Scientist: The target is an HTH hxlR-type domain-containing protein from Actinomycetes: MPLRTSWSEDNCPIARAADVLGDPWSLLVLREVFMGNNRFDGMKKELRVADNVLSERLRRLGGAGLLIAEPYSAGNRPRKEYVLTGAGTDALPVLHALTVWAQKHTESPSGKSLRIICTTCGTESASGAWCRICGAELTAATTAWNHPKSTENLIQLATAGTPKVQRLTSECMT

The starting design is a 71-residue minibinder: NYNGAEFAGLSDAERFQVISERMEAYLASLSYEELEERLAWYKALAKAYPNSEIVQAGIRLAEKQMEKLAQ

The predicted pose of the binder on its target:
């Protein structure tokens, strides 16, 4: 019996989702794109991953319809940045479920954790799905995360078709 | 089914009042250090969403609670 190489045609939706999202690099690439780190060199630096691994994961996410590669000019060479699709932004609940699970069952070496904030009412969500204060569903448009290097600042998440994110700070920054 | 049914039939003013009461109760449960963090988040959101009455209420309620705890 040959080893299974794809789950894309399985009747189980969990298996089909795992075929797209079921590895660390695919999930972490989506995390980076949600935070606005959507260019190859930036993701490579943050994830400390080999070029061919990152290229393959970006190709797979693009082929599955979660990202679109768009050209941009940087210096004298054409480059690409990756933008979430609607299907890409619909992966946010998966990232939030992983966050909630990991906060309960794993330990943070620094004691710091990803915080999920409703931008409608500014309160932290325990579930990552809904804001119990204002009733908002947490989508990319209604969610901010705390900045990993400056935890008092927030990052408004990237939405479909919009590569730029906004860092939110109480202080004026340039 | 609390994502929308709880607010069904409320005017905007009624919805704002419910949210404000819940925010106040939530903020009253926090330590001074936690309130400092929340105030920073509310101020950051106010820059991004300058017309949000809810975020402005968050600033006022957090500052009010911090003043109470400092006494």
């Amino acid at each position: 019996m040959p080893l299974r190489t794809s789950w894309s045609e399985d009747n189980c939706p969990i298996a089909r989702a795992a075929d797209v999202l079921g590895d660390p690099w695919s999930l972490l690439v989506l995390r980076e794109v949600f935070m606005g780190n959507n260019r190859f060199d930036g993701m490579k630096k943050e994830l400390r991953v080999a070029d061919n691994v990152l290229s393959e994961r970006l190709r797979r996410l693009g082929g599955a319809g979660l990202l679109i590669a768009e050209p941009y000019s940087a210096g004298n060479r054409p480059r690409k940045e990756y933008v979430l699709t609607g299907a890409g932004t619909d992966a946010l609940p998966v990232l939030h479920a992983l966050t909630v699970w990991a906060q309960k069952h794993t330990e943070s070496p620094s004691g710091k954790s990803l915080r999920i904030i409703c931008t409608t009412c500014g309160t932290e969500s325990a579930s990552g799905a809904w804001c119990r204060i204002c009733g908002a569903e947490l989508t990319a448009a209604t969610t901010a995360w705390n900045h990993p290097k400056s935890t008092e600042n927030l990052i408004q998440l990237a939405t479909a078709g919009t590569p730029k994110v906004q860092r939110l700070t109480s202080e004026c920054m340039t | 089914n609390y994502n929308g049914a709880e607010f069904a039939g409320l005017s905007d003013a009624e919805r704002f009042q419910v949210i404000s009461e819940r925010m106040e109760a939530y903020l009253a449960s926090l330590s001074y250090e936690e309130l400092e963090e929340r105030l920073a988040w509310y101020k950051a959101l106010a820059k991004a969403y300058p017309n949000s009455e809810i975020v402005q209420a968050g600033i006022r309620l957090a500052e009010k609670q911090m003043e109470k705890l400092a006494q």

Where does it sit?

Colleague: On strands and loops in the target's C-terminal region. The binder's second helix crosses target strand residues R115, I117 and L154, while its first helix and opening loop meet the target loop carrying W130, I133 and C134. All structures and binding outcomes here are computed predictions, not measurements.

Scientist: Taking that design as the baseline, does the binder variant I19F/K47E reduce binding?

Colleague: No, predicted binding holds, and the baseline stays. In the first helix, F19 keeps target C134 and adds I133. In the second, E47 loses lysine's hydrogen bonds to the target backbone at S170 and E171. Gains and losses may cancel.

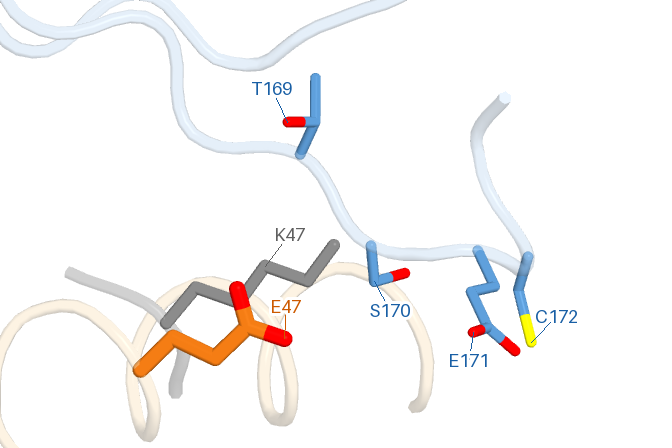
K47E near target T169, S170 and E171, with the old side chain gray, the new one orange and target residues blue. Dashes in these pictures mark polar contacts in a single prediction; the description keeps to bonds found in a majority of the models.

Scientist: After Y2F/I19L, how well does it bind?

Colleague: Probably less well, so neither mutation stays. L19 adds contact with target I133, but F2, in the opening loop, loses tyrosine's packing against target W130. Either mutation could be responsible.

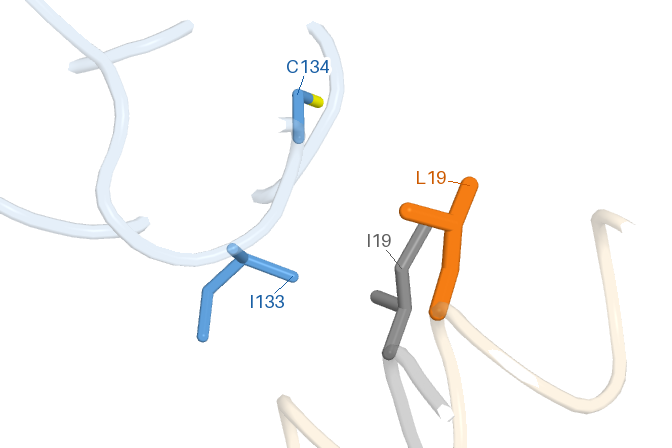
I19L beside target I133 and C134.

Scientist: Is W41K favourable or unfavourable?

Colleague: Strongly unfavourable in the prediction, and it is dropped. W41, on the second helix, lies against target R115, I117 and L154. The lysine variant cannot be placed reliably. Presumably a thin, positive side chain cannot replace a broad ring, especially beside an arginine.

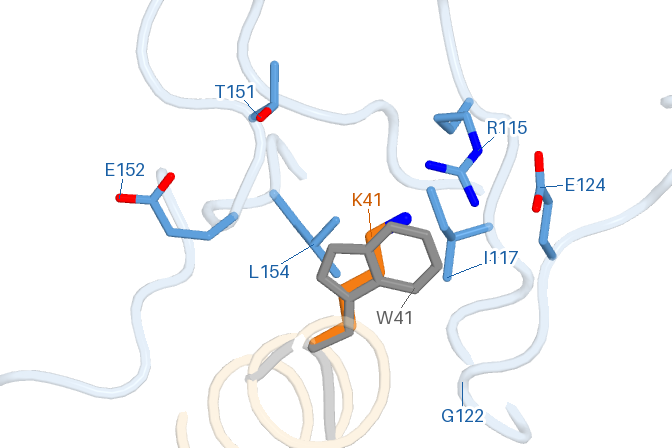
W41K laid onto the earlier design's pose, with target R115, I117 and L154.

Scientist: What is expected of G4R/Y26E relative to the baseline?

Colleague: Likely improved binding, making it the new baseline. In the opening loop, R4 rests on target W130, where glycine had no steady partner. In the first helix, E26 only grazes target T123, which tyrosine packed against. Binder W41 also gains target E152. The added packing may help, but neither mutation is tested alone.

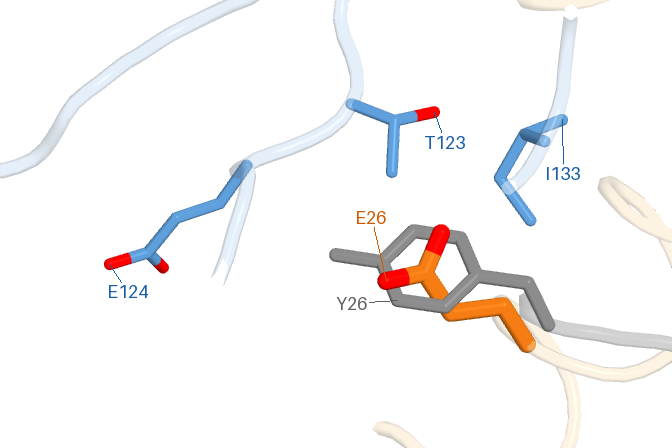
Y26E near target T123, E124 and I133.

Scientist: Briefly, how does K47H change binding?

Colleague: It leaves predicted binding as is, and the baseline too. Binder position 47 trades target S170 for M173, suggesting that its exact partner matters little.

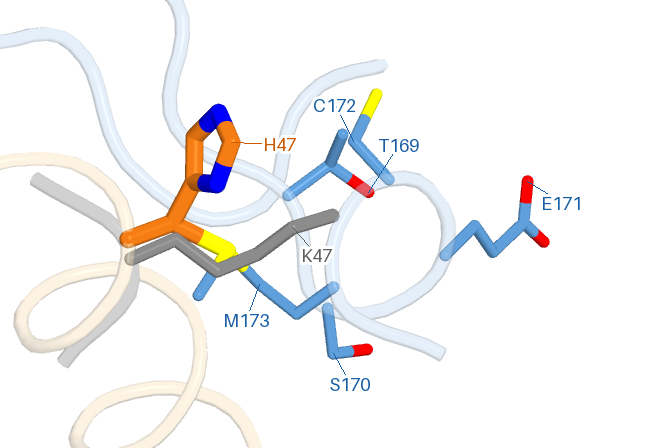
K47H beside target residues T169 through M173.

Scientist: Does F7M/L45V reduce binding?

Colleague: Yes, predicted binding falls, so the baseline stands. M7, in the opening loop, still touches target C134. On the second helix, the shorter V45 keeps target T119 but loses L154. Poorer hydrophobic coverage is plausible, though F7M may contribute.

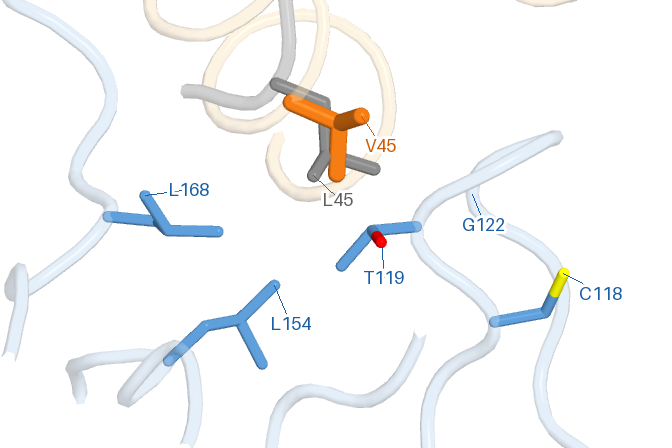
L45V near target T119, L154 and L168.

Scientist: And how well does it bind after F7M/E37D?

Colleague: Probably less well, and this pair is also dropped. M7 keeps target C134, and D37, on the second helix, keeps the salt bridge to target R115, so these contacts don't explain the decline. Both F7M variants lose binder W41's contact with target E152. Suspicion falls on the shared mutation, without proof.

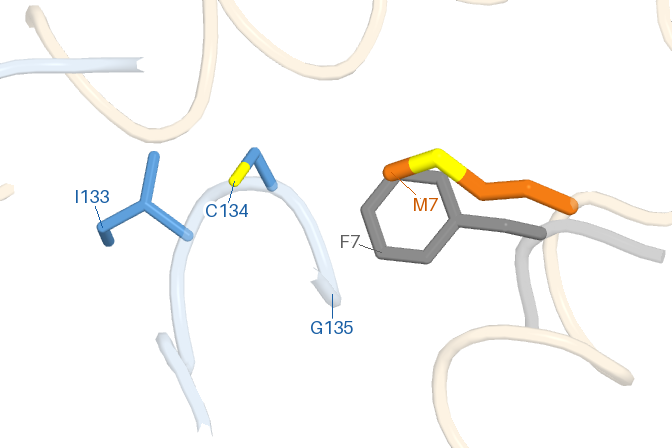
F7M beside target I133, C134 and G135.

Scientist: Would E37L be favourable or unfavourable?

Colleague: Favourable, as modelled, and it joins the baseline. L37 gives up the salt bridge to target R115 and packs against target T151 and E152, while binder E34 takes over the bridge. The binder seems to gain packing without sacrificing charge pairing, although E34 also approaches the target's negative E124.

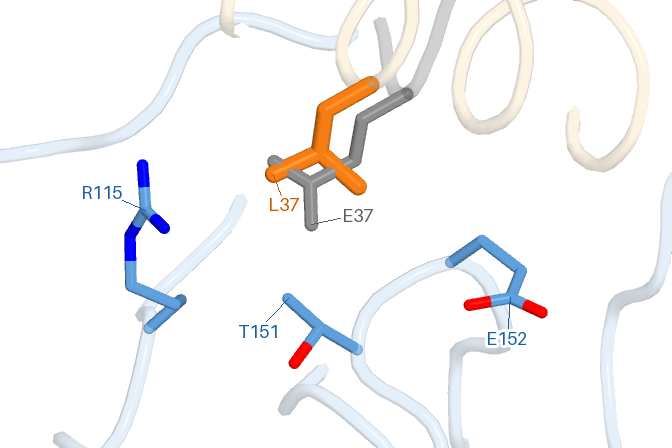
E37L among target R115, T151 and E152.

Scientist: How should R22E/L37T compare with that baseline?

Colleague: Binding is likely much impaired, so it is discarded. R22, on the first helix, packs against target I133 and hydrogen-bonds to its backbone, whereas E22 hardly reaches it. The smaller T37 loses target T151 and E152. Loosening separate patches together may explain the size of the drop.

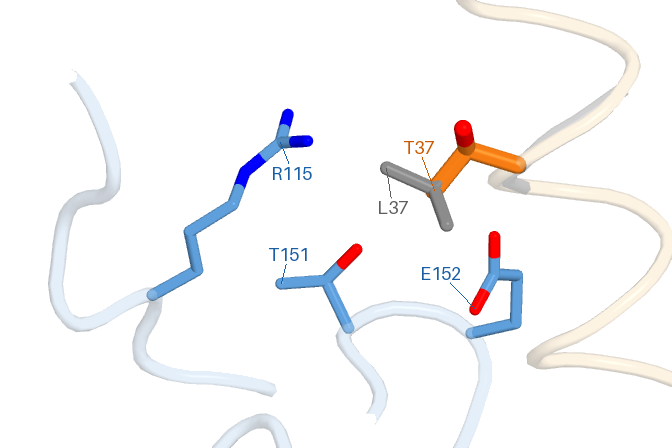
L37T with target R115, T151 and E152.

Scientist: What does K43Q/I54L do to binding?

Colleague: Predicted binding barely moves, and the baseline stays. On the second helix, Q43 only brushes target S170, where lysine packed. On the third, L54 touches target C121 as isoleucine did, consistent with a conservative hydrophobic swap.

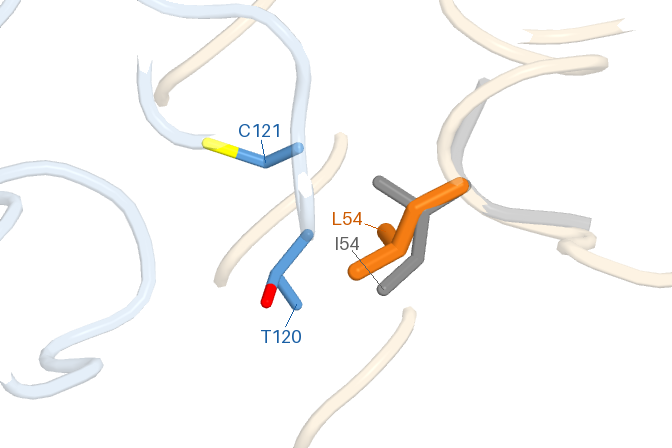
I54L beside target T120 and C121.

Scientist: Does Y49Q/V55L reduce binding?

Colleague: No, it increases predicted binding and becomes the baseline. Binder loop position 49 exchanges a hydrogen bond to target Q156 for one to the backbone of target T119. On the third helix, V55 only skimmed target T119 and T120, while the longer leucine settles against C121. Either or both could supply the gain.

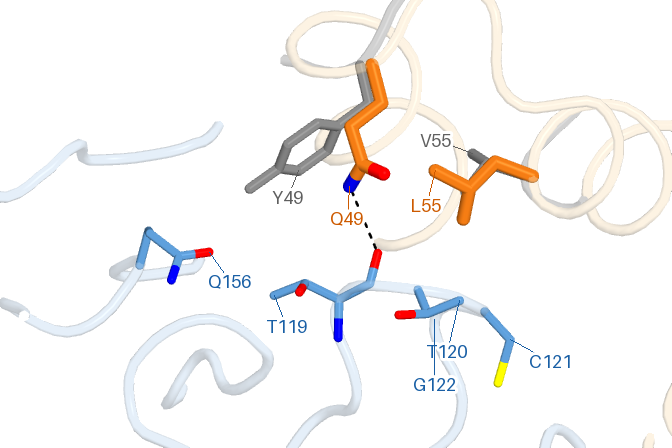
V55L and Y49Q near target T119, T120, C121 and Q156.

Scientist: After R4L/R22Q, how well does it bind?

Colleague: Probably far less well, so neither is kept. In this baseline, binder R4 hydrogen-bonds to the backbone of target G135, which leucine's side chain cannot do, and L4 finds no steady contact. Q22 still packs against target I133. The lost bond could matter, as could removing both positive charges.

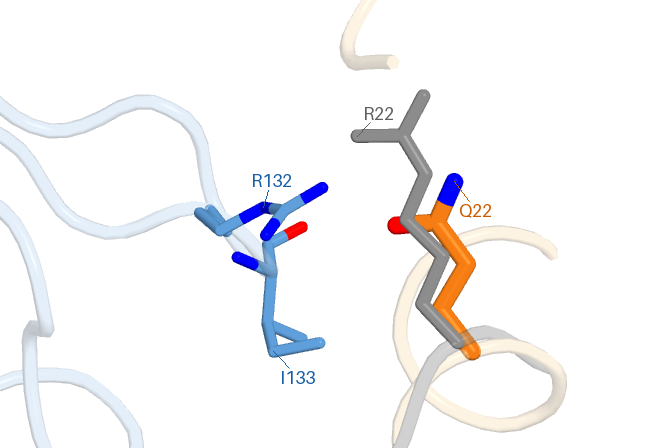
R22Q beside target R132 and I133.

Scientist: Is Y2T favourable or unfavourable?

Colleague: Neither; it looks neutral in the prediction and isn't adopted. T2 loses the packing against target W130, so that contact appears dispensable here. Its loss alone is therefore a doubtful explanation for the Y2F/I19L result.

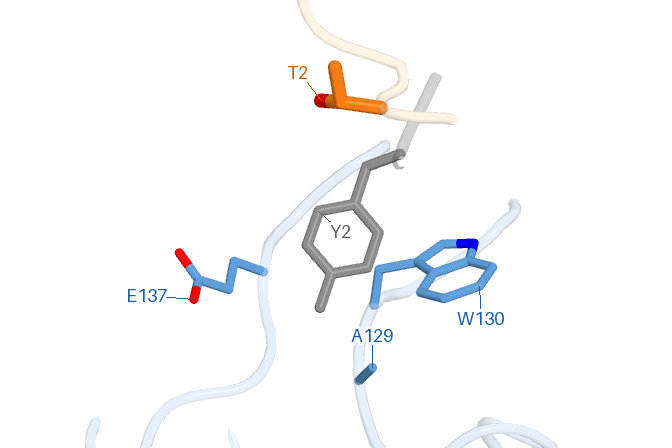
Y2T near target A129, W130 and E137.

Scientist: What is the expected outcome of Y42W against the baseline?

Colleague: Likely comparable, so tyrosine stays. On the second helix, W42 keeps target G122, adds T123 and hydrogen-bonds to the backbone of C121. Those extra contacts bring no clear predicted benefit.

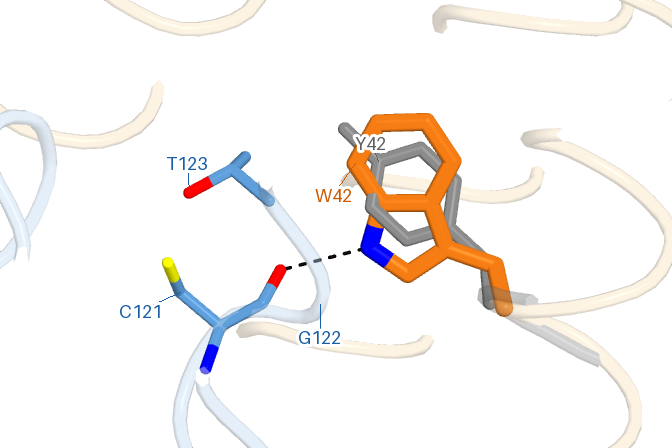
Y42W beside target C121, G122 and T123.

Scientist: How does R4Q change binding?

Colleague: It leaves modelled binding about the same, and arginine remains. Q4 preserves the hydrogen bond to target G135's backbone and packs there too. This suggests that binder position 4 needs no positive charge.

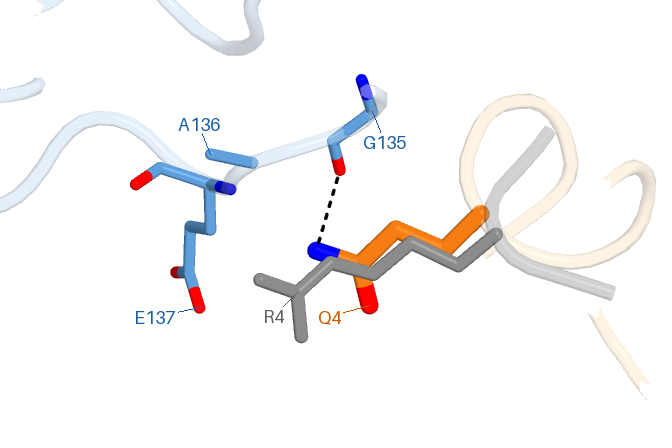
R4Q near target G135, A136 and E137.

Scientist: Does W41Q/L55V reduce binding?

Colleague: Yes, predicted binding drops sharply, and the baseline stands. Q41 keeps target L154 and hydrogen-bonds to R115 and the G122 backbone, but loses tryptophan's packing on R115, I117 and E152 and its bond to the T151 backbone. V55 withdraws from target C121. Binder E34 also loses its salt bridge, and binder L45 loses target L154. Given W41K, the missing ring is probably a major cause.

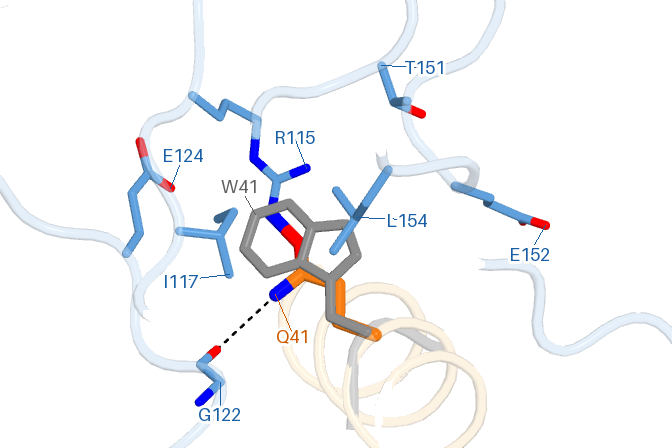
W41Q among target R115, I117, G122, E152 and L154.

Scientist: Which design comes out best overall?

Colleague: The one carrying G4R/Y26E/E37L/Y49Q/V55L, predicted to bind far better than the start, with a confidently modelled interface: NYNRAEFAGLSDAERFQVISERMEAELASLSYEELELRLAWYKALAKAQPNSEILQAGIRLAEKQMEKLAQ

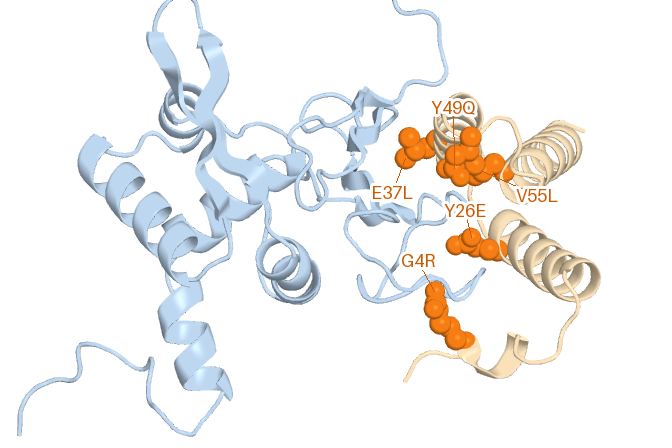
The final complex, with the target pale blue, the binder pale orange and side chains that differ from the start as orange spheres.

Scientist: So what does this target want from a binder?

Colleague: The predictions favour a broad aromatic side chain, W41, over target R115, I117 and L154. Around it, they favour binder L37 against target T151 and E152, with acidic binder E34 pairing with target R115.

Evidence from paired mutations is less certain. It supports leucine's reach at binder 45 and 55, towards target L154 and C121 respectively, and binder Q49 bonding to target T119's backbone. Along the target's I133 to G135 loop, it supports binder F7, R22 and a hydrogen-bond donor, arginine or glutamine, at position 4.

Binder positions 42, 43, 47 and 54 appear to tolerate the mutations tried, and position 2 accepts threonine. The predictions argue against putting a flexible polar residue at 41, shortening the interface leucines, or removing both R4 and R22.